The starting design is a 122-residue nanobody that lies across the strands of a protein from Synergistales containing a HicB-like antitoxin domain. Nothing here comes from a binding experiment: every structure and effect is predicted.

Target sequence: MKRGKDVRVYPALLSEEGTYVNVRFPDLPGCVTFGEGYADAIVSARDALGGHLLCLEEDRDPLPVPTPVGKLRPEEGEVTVLIDVRLDTLRKEESQKSVSKNVTIPRWLNELALEAHVNFSSTLQEALRERLGV

Starting binder: EVQLVESGGGLVQPGGSLTLSCAASGFAVSSNIMAWYRQAPGKKRELVAGIAIFGHIIYADSVKGRFTISRDNAKNSVYLQMNSLRAEDTAVYYCAATGPEVLSSSGFFDYWGQGTLVTVSS

Co-folded model of the target and the binder:
Amino acid sequence: MKRGKDVRVYPALLSEEGTYVNVRFPDLPGCVTFGEGYADAIVSARDALGGHLLCLEEDRDPLPVPTPVGKLRPEEGEVTVLIDVRLDTLRKEESQKSVSKNVTIPRWLNELALEAHVNFSSTLQEALRERLGV
Amino acid sequence: EVQLVESGGGLVQPGGSLTLSCAASGFAVSSNIMAWYRQAPGKKRELVAGIAIFGHIIYADSVKGRFTISRDNAKNSVYLQMNSLRAEDTAVYYCAATGPEVLSSSGFFDYWGQGTLVTVSS
């Protein structure tokens, strides 16, 4: 069991467009978002960073090394903000999402299960956990 | 080649409704920020609504509760449902998208449609 936290930190460059704030990650091409004001933009930036890093991991792509803040070259009007995410937490959340499975069972068994008000989803999960020793 | 094609503009009475569509080609709407901007005569172009890659949505204060942005990834399209329309909503509406890489904050939205005119007249 992994005991340590897997915290990743990347710099984001934030810029104002009226009352809205645009966000880009210089180390992560295509990782962009926005928000209504800086607070909303930072919350949105954490979601975008987390989603982007998970996608890279799923694709077996390496995670880029973050550029040190002192080496960034922000453009006029850009503000640097460090954004952190907990990949260990995000991986757990992703693995716990439910999926649908289409299954076929004998008609007599289906009828008995329906009459007994069986929860098919929980019954299947319990059986799988027992078979897999988890 | 990236193209954004707006449709659905027209003449509508105050209090009426209209749905704008933006069909994208050359990129996936699910992988880019998509936004609607508008420009009324003599005014600066302004953000109306935007939807981020992972679903975060923003609206201009002047349209909150009346307009709804949505995205259909299967049709590679973005929509703006406009309800309770007012004369001040009269403008050319533009669909905008971020590019495959955002290299500059001054060019955050790289791609723009040609616009569709919405006229709200009493």

Residues are numbered sequentially along each chain, without an antibody scheme. The binder's I33, A52, I58 and F108 cover a hydrophobic patch around the target's V32 and F34. From CDR2, F54 and H56 reach a neighboring target helix, while CDR3 meets target loops at P29, E75 and E78.

What affinity change should we expect from E101V? A large decrease. In the starting design, this CDR3 glutamate rests against the target's P29, but with valine the binder has no reliable modelled placement. A short, branched, nonpolar side chain may suit the loop less well than a flexible, charged one, though there are no new contacts to check that against.

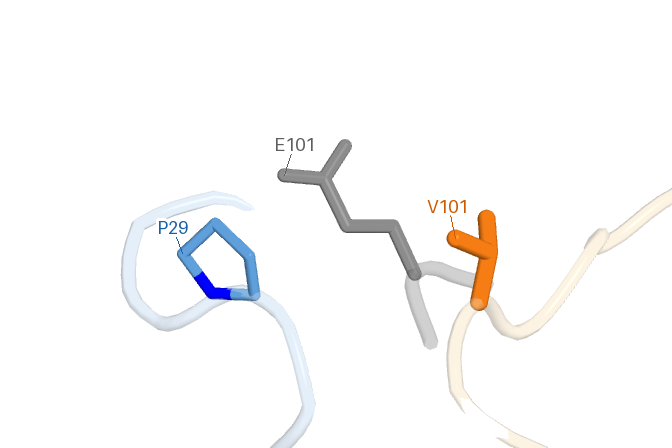
The binder's E101V change beside target P29, with the old side chain in gray, the new one in orange and the target in blue. These views use one predicted model apiece and draw its polar contacts as dashes; only those that persist from model to model count as bonds in the text.

Which way does I53T shift affinity? Downward, by prediction. The CDR2 isoleucine grazes the target's G30 and V32, whereas the smaller, more polar threonine brushes only V32. Elsewhere, binder T98 gains contact with target V32 and binder E101 leaves target P29, so the cost may arise indirectly, through the seating of CDR3.

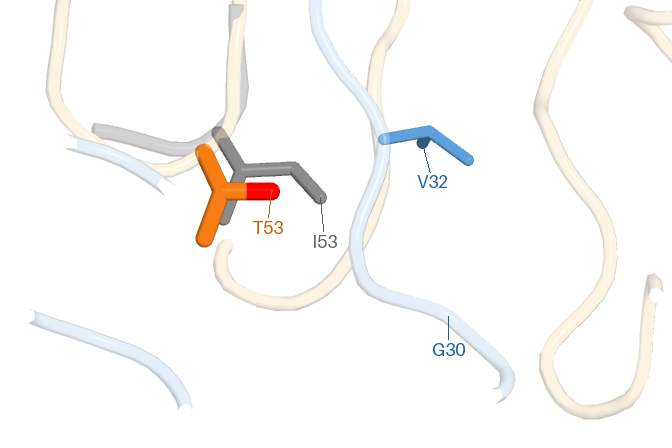
I53T in the binder, with target G30 and V32.

Is L103E worth making? Probably, yes: a gain in binding is predicted. The leucine in CDR3 only skims the target's R24 and E75. With glutamate, the backbone at this position hydrogen bonds to R24, and the binder's neighboring V102 gains a backbone-to-backbone hydrogen bond with target P29. A negative charge near arginine may help, but no salt bridge appears, so a better-seated loop is the likelier explanation. This candidate becomes the best design so far.

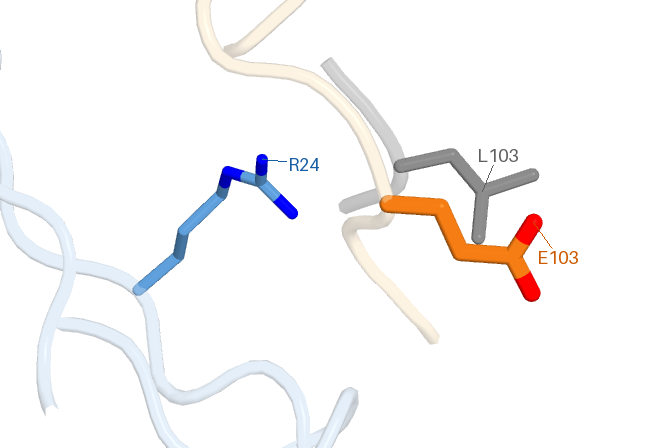
L103E in the binder, next to target R24.

Is H56R likely to hurt the interaction? Yes, the predicted loss is large. The binder's histidine lies against target F34 and S44 and hydrogen bonds to D40, whereas the arginine candidate finds no dependable binding position. Arginine might seem a natural partner for aspartate, but its long side chain probably cannot reproduce the fit of the compact ring.

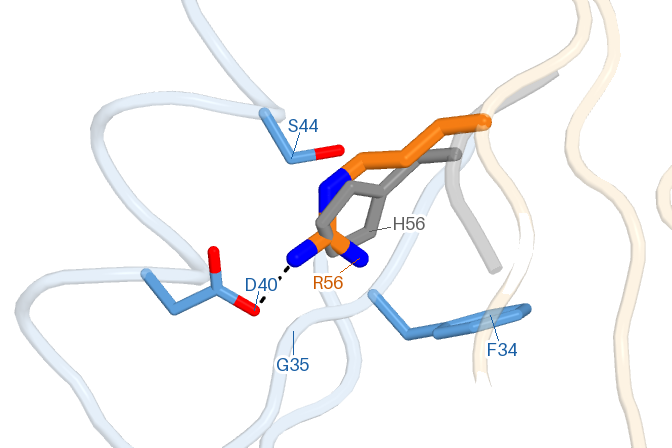
H56R in the binder, among target F34, G35, D40 and S44.

If the binder carried G50Q, would it bind more strongly? No, it is expected to bind far more weakly. This CDR2 glycine makes only glancing contact with the target's F34, and with glutamine no convincing complex emerges. Having no side chain may be what lets this part of the binder approach the target's strands.

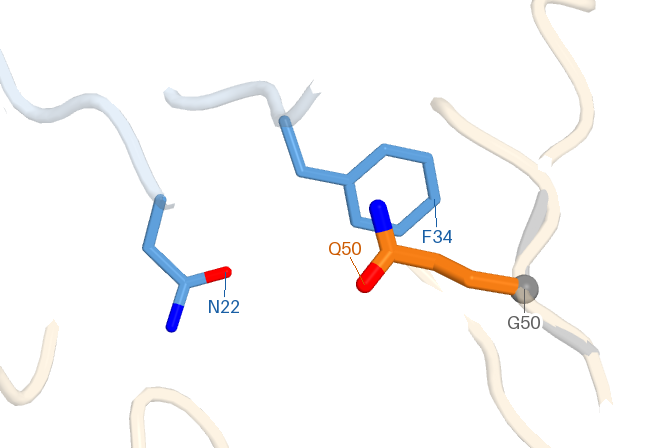
The G50Q candidate laid onto the earlier design's pose, with target N22 and F34.

What is the expected effect of I33L on affinity? An increase. Before and after the change, this CDR1 residue sits against the target's V32, T33 and F34, so the contacts alone do not explain the gain. Leucine branches farther from the backbone and may fit the hydrophobic patch more comfortably. I33L joins L103E in the best design so far.

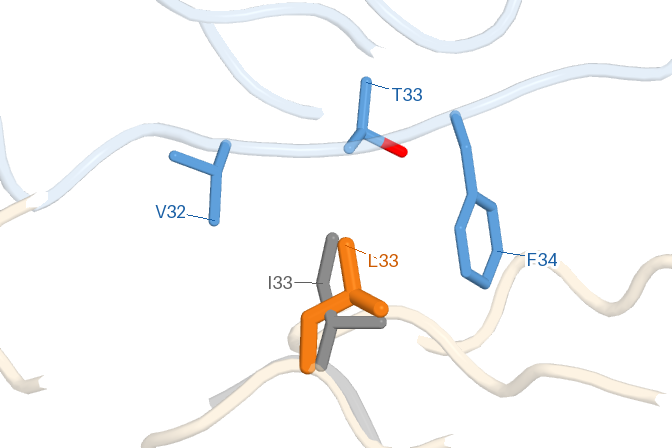
I33L in the binder, facing target V32, T33 and F34.

In which direction does S104V move affinity? Down, as modelled. The binder's serine hydrogen bonds to target E75, but valine has no hydroxyl and hardly reaches that residue. Nearby, binder E101 loses contact with target P29, and binder V102 loses both its backbone bond to P29 and its contact with target R24. The serine's bond plausibly helps hold this whole stretch of CDR3 in place.

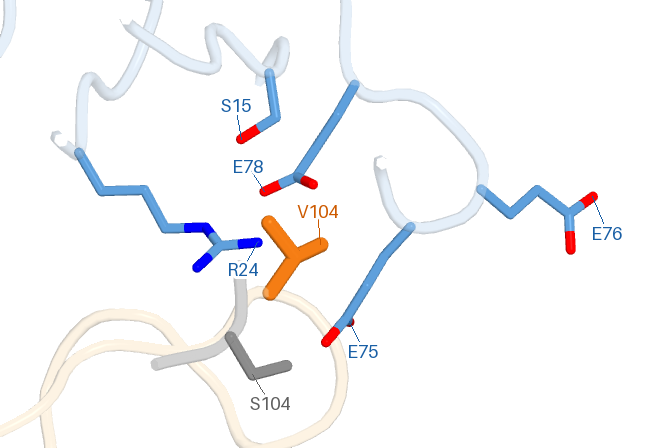
S104V in the binder, with target S15, R24, E75, E76 and E78.

Would V102M pay off? Probably not, as binding is predicted to fall sharply. The binder's valine nestles against target R24 and V32 while its backbone bonds to that of P29. Methionine touches G30 and V32 instead. The binder also loses E101's contact with P29 and the backbone bonds from E103 to target R24 and from S105 to target E75. The longer side chain seems to push the loop out of position.

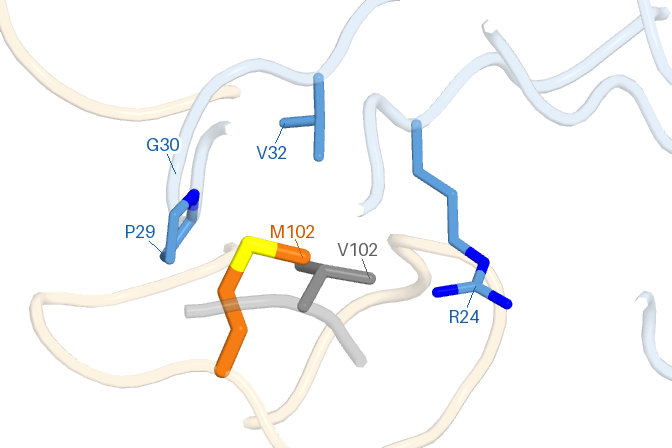
V102M in the binder, with target R24, P29, G30 and V32.

Should we expect F54L to harm binding? Yes, severely, according to the prediction. The binder's phenylalanine lies on the target helix at A48 and G51. With leucine the binder shifts, and this residue meets target D47, G50, G51 and L90, adding a backbone bond to D47. Other new contacts form too, but binder L33 loses target V32 and binder Y37 loses its hydrogen bond and packing with target E17. A flat ring over small helix residues may set the orientation on which those contacts depend.

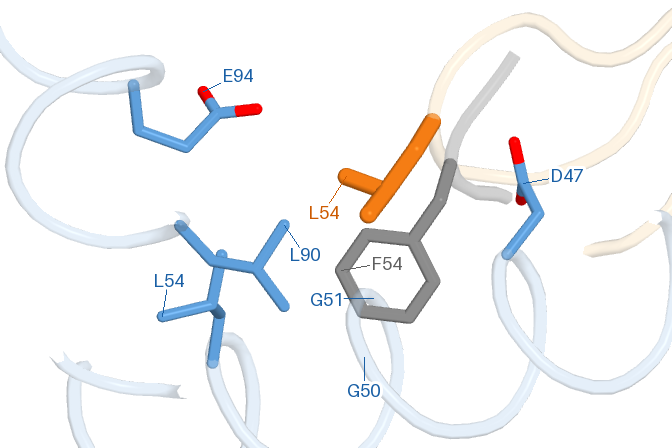
F54L with the old binder laid onto the new pose, showing target D47, G50, G51, L54, L90 and E94.

Would F108W make binding stronger? No, predicted binding stays about the same. The binder's phenylalanine contacts target N22, V23 and V32, and the larger tryptophan adds R24. Binder F54 also gains target H52 and C55, but hydrogen bonds from binder Y37 to target E17 and from the backbone of binder A60 to target Y20 disappear. Gains and losses appear to cancel, and the best design so far keeps F108.

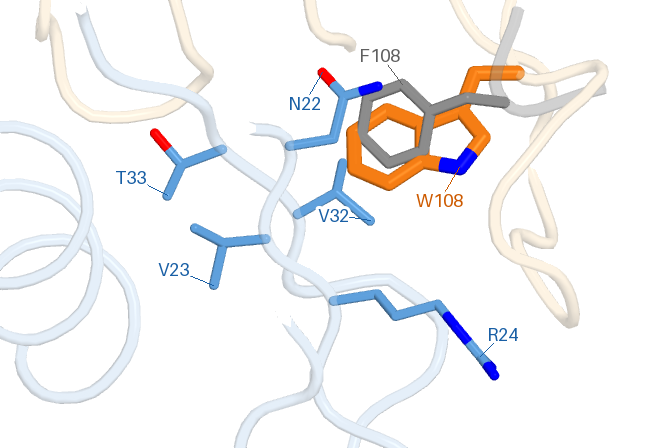
F108W in the binder, with target N22, V23, R24, V32 and T33.

What should A52Q do to affinity? The prediction is a steep drop. The binder's small alanine sits directly against target F34, and the glutamine candidate cannot be placed on the target with any certainty. As at binder position 50, there is probably too little room for a long polar side chain.

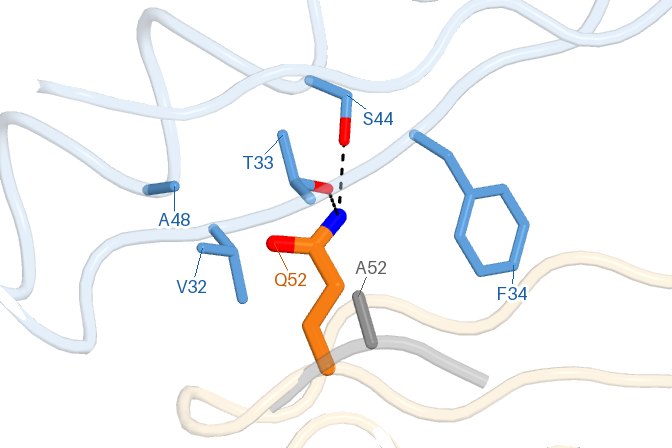
A52Q in the binder, with target V32, T33, F34, S44 and A48.

Does E101W send affinity up or down? Computed affinity goes down. Tryptophan keeps the glutamate's contact with target P29, and the binder's F54 and T98 gain contacts. However, CDR3 loses the hydrogen bonds that link its V102, E103 and S105 to target P29, R24 and E78, respectively. Since valine also fares poorly here, the loop may need a flexible, polar residue more than extra hydrophobic surface.

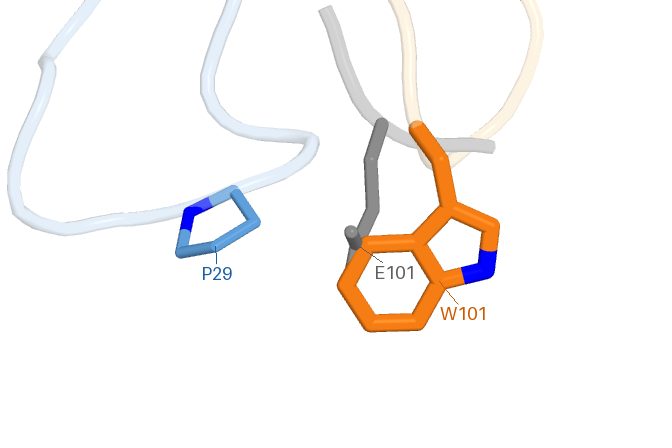
E101W in the binder, beside target P29.

Is there anything to gain from Y59F? Not for binding, where no real change is expected. The binder's tyrosine hydrogen bonds to target E36 through its backbone. Phenylalanine keeps that bond and adds a backbone bond to target Y20. With the main chain making these contacts, the hydroxyl seems dispensable. The change is not carried forward.

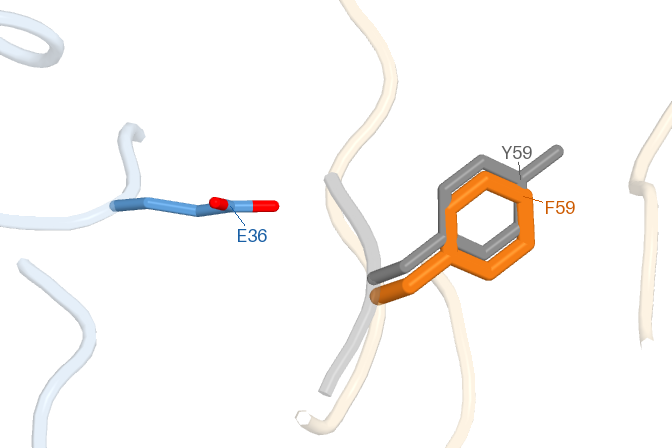
Y59F in the binder, near target E36.

Is V102L likely to weaken the interaction? Yes, and the predicted drop is large. Where the binder's valine engages target R24, P29 and V32, leucine holds no consistent contact. Binder P100 picks up target G30, but the binder's E101, E103 and S104 lose their links to target P29, R24 and E75. Together with the methionine result, this suggests a space that fits valine and excludes longer side chains.

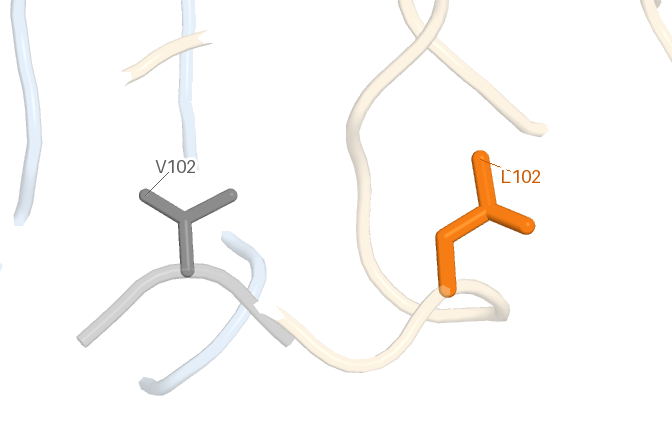
V102L with the old binder laid onto the new pose, and no target residue near enough to draw.

If the binder carried F109Y, would its hold get stronger? Yes, stronger binding is predicted. Either ring at this CDR3 position only brushes the target's E17 and F34. The differences appear elsewhere: binder D61 gains a backbone hydrogen bond to target Y20, and binder T98 settles against target V32. The added hydroxyl may subtly adjust how the binder sits, though its own contacts do not show how. The change is kept.

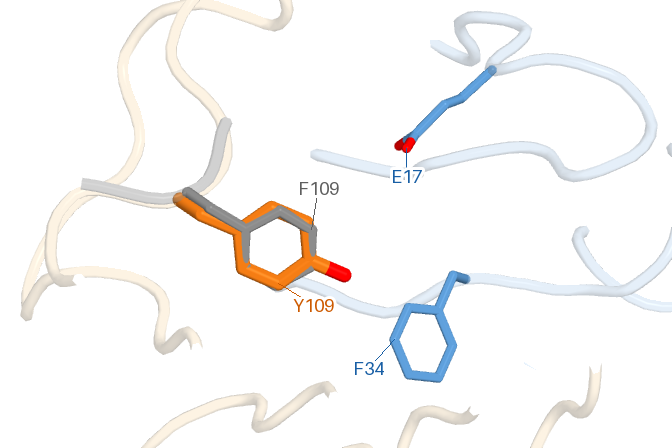
F109Y in the binder, with target E17 and F34.

The best design overall combines I33L, L103E and F109Y. It is predicted to bind far better than the starting design, and its interface is modelled with confidence.

Final binder: EVQLVESGGGLVQPGGSLTLSCAASGFAVSSNLMAWYRQAPGKKRELVAGIAIFGHIIYADSVKGRFTISRDNAKNSVYLQMNSLRAEDTAVYYCAATGPEVESSSGFYDYWGQGTLVTVSS

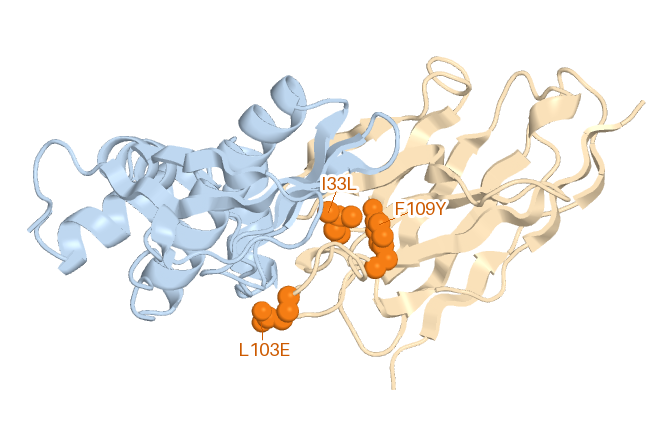
The whole final complex, with the target in pale blue, the binder in pale orange and the side chains that differ from the start as orange spheres.

For this target, the predictions favor close hydrophobic cover of the strands around V32 and F34, supplied by the binder's L33, I58 and an aromatic ring at 108. Alongside them, they favor small residues at binder positions 50 and 52, with the rings of F54 and H56 against the target helix. Binder Y37 and K64 add polar links to target E17 and E36, although neither they nor I58 are varied here.

In CDR3, the favored residues appear to preserve hydrogen bonds to the target's R24, P29, E75 and E78: glutamate at 101 and 103, valine at 102 and serine at 104, next to the unchanged S105. Tyrosine is preferred over phenylalanine at 109. The predictions argue against longer side chains at binder positions 50, 52, 56 and 102, hydrophobic replacements at 101 and 104, threonine at 53, and giving up the ring at 54.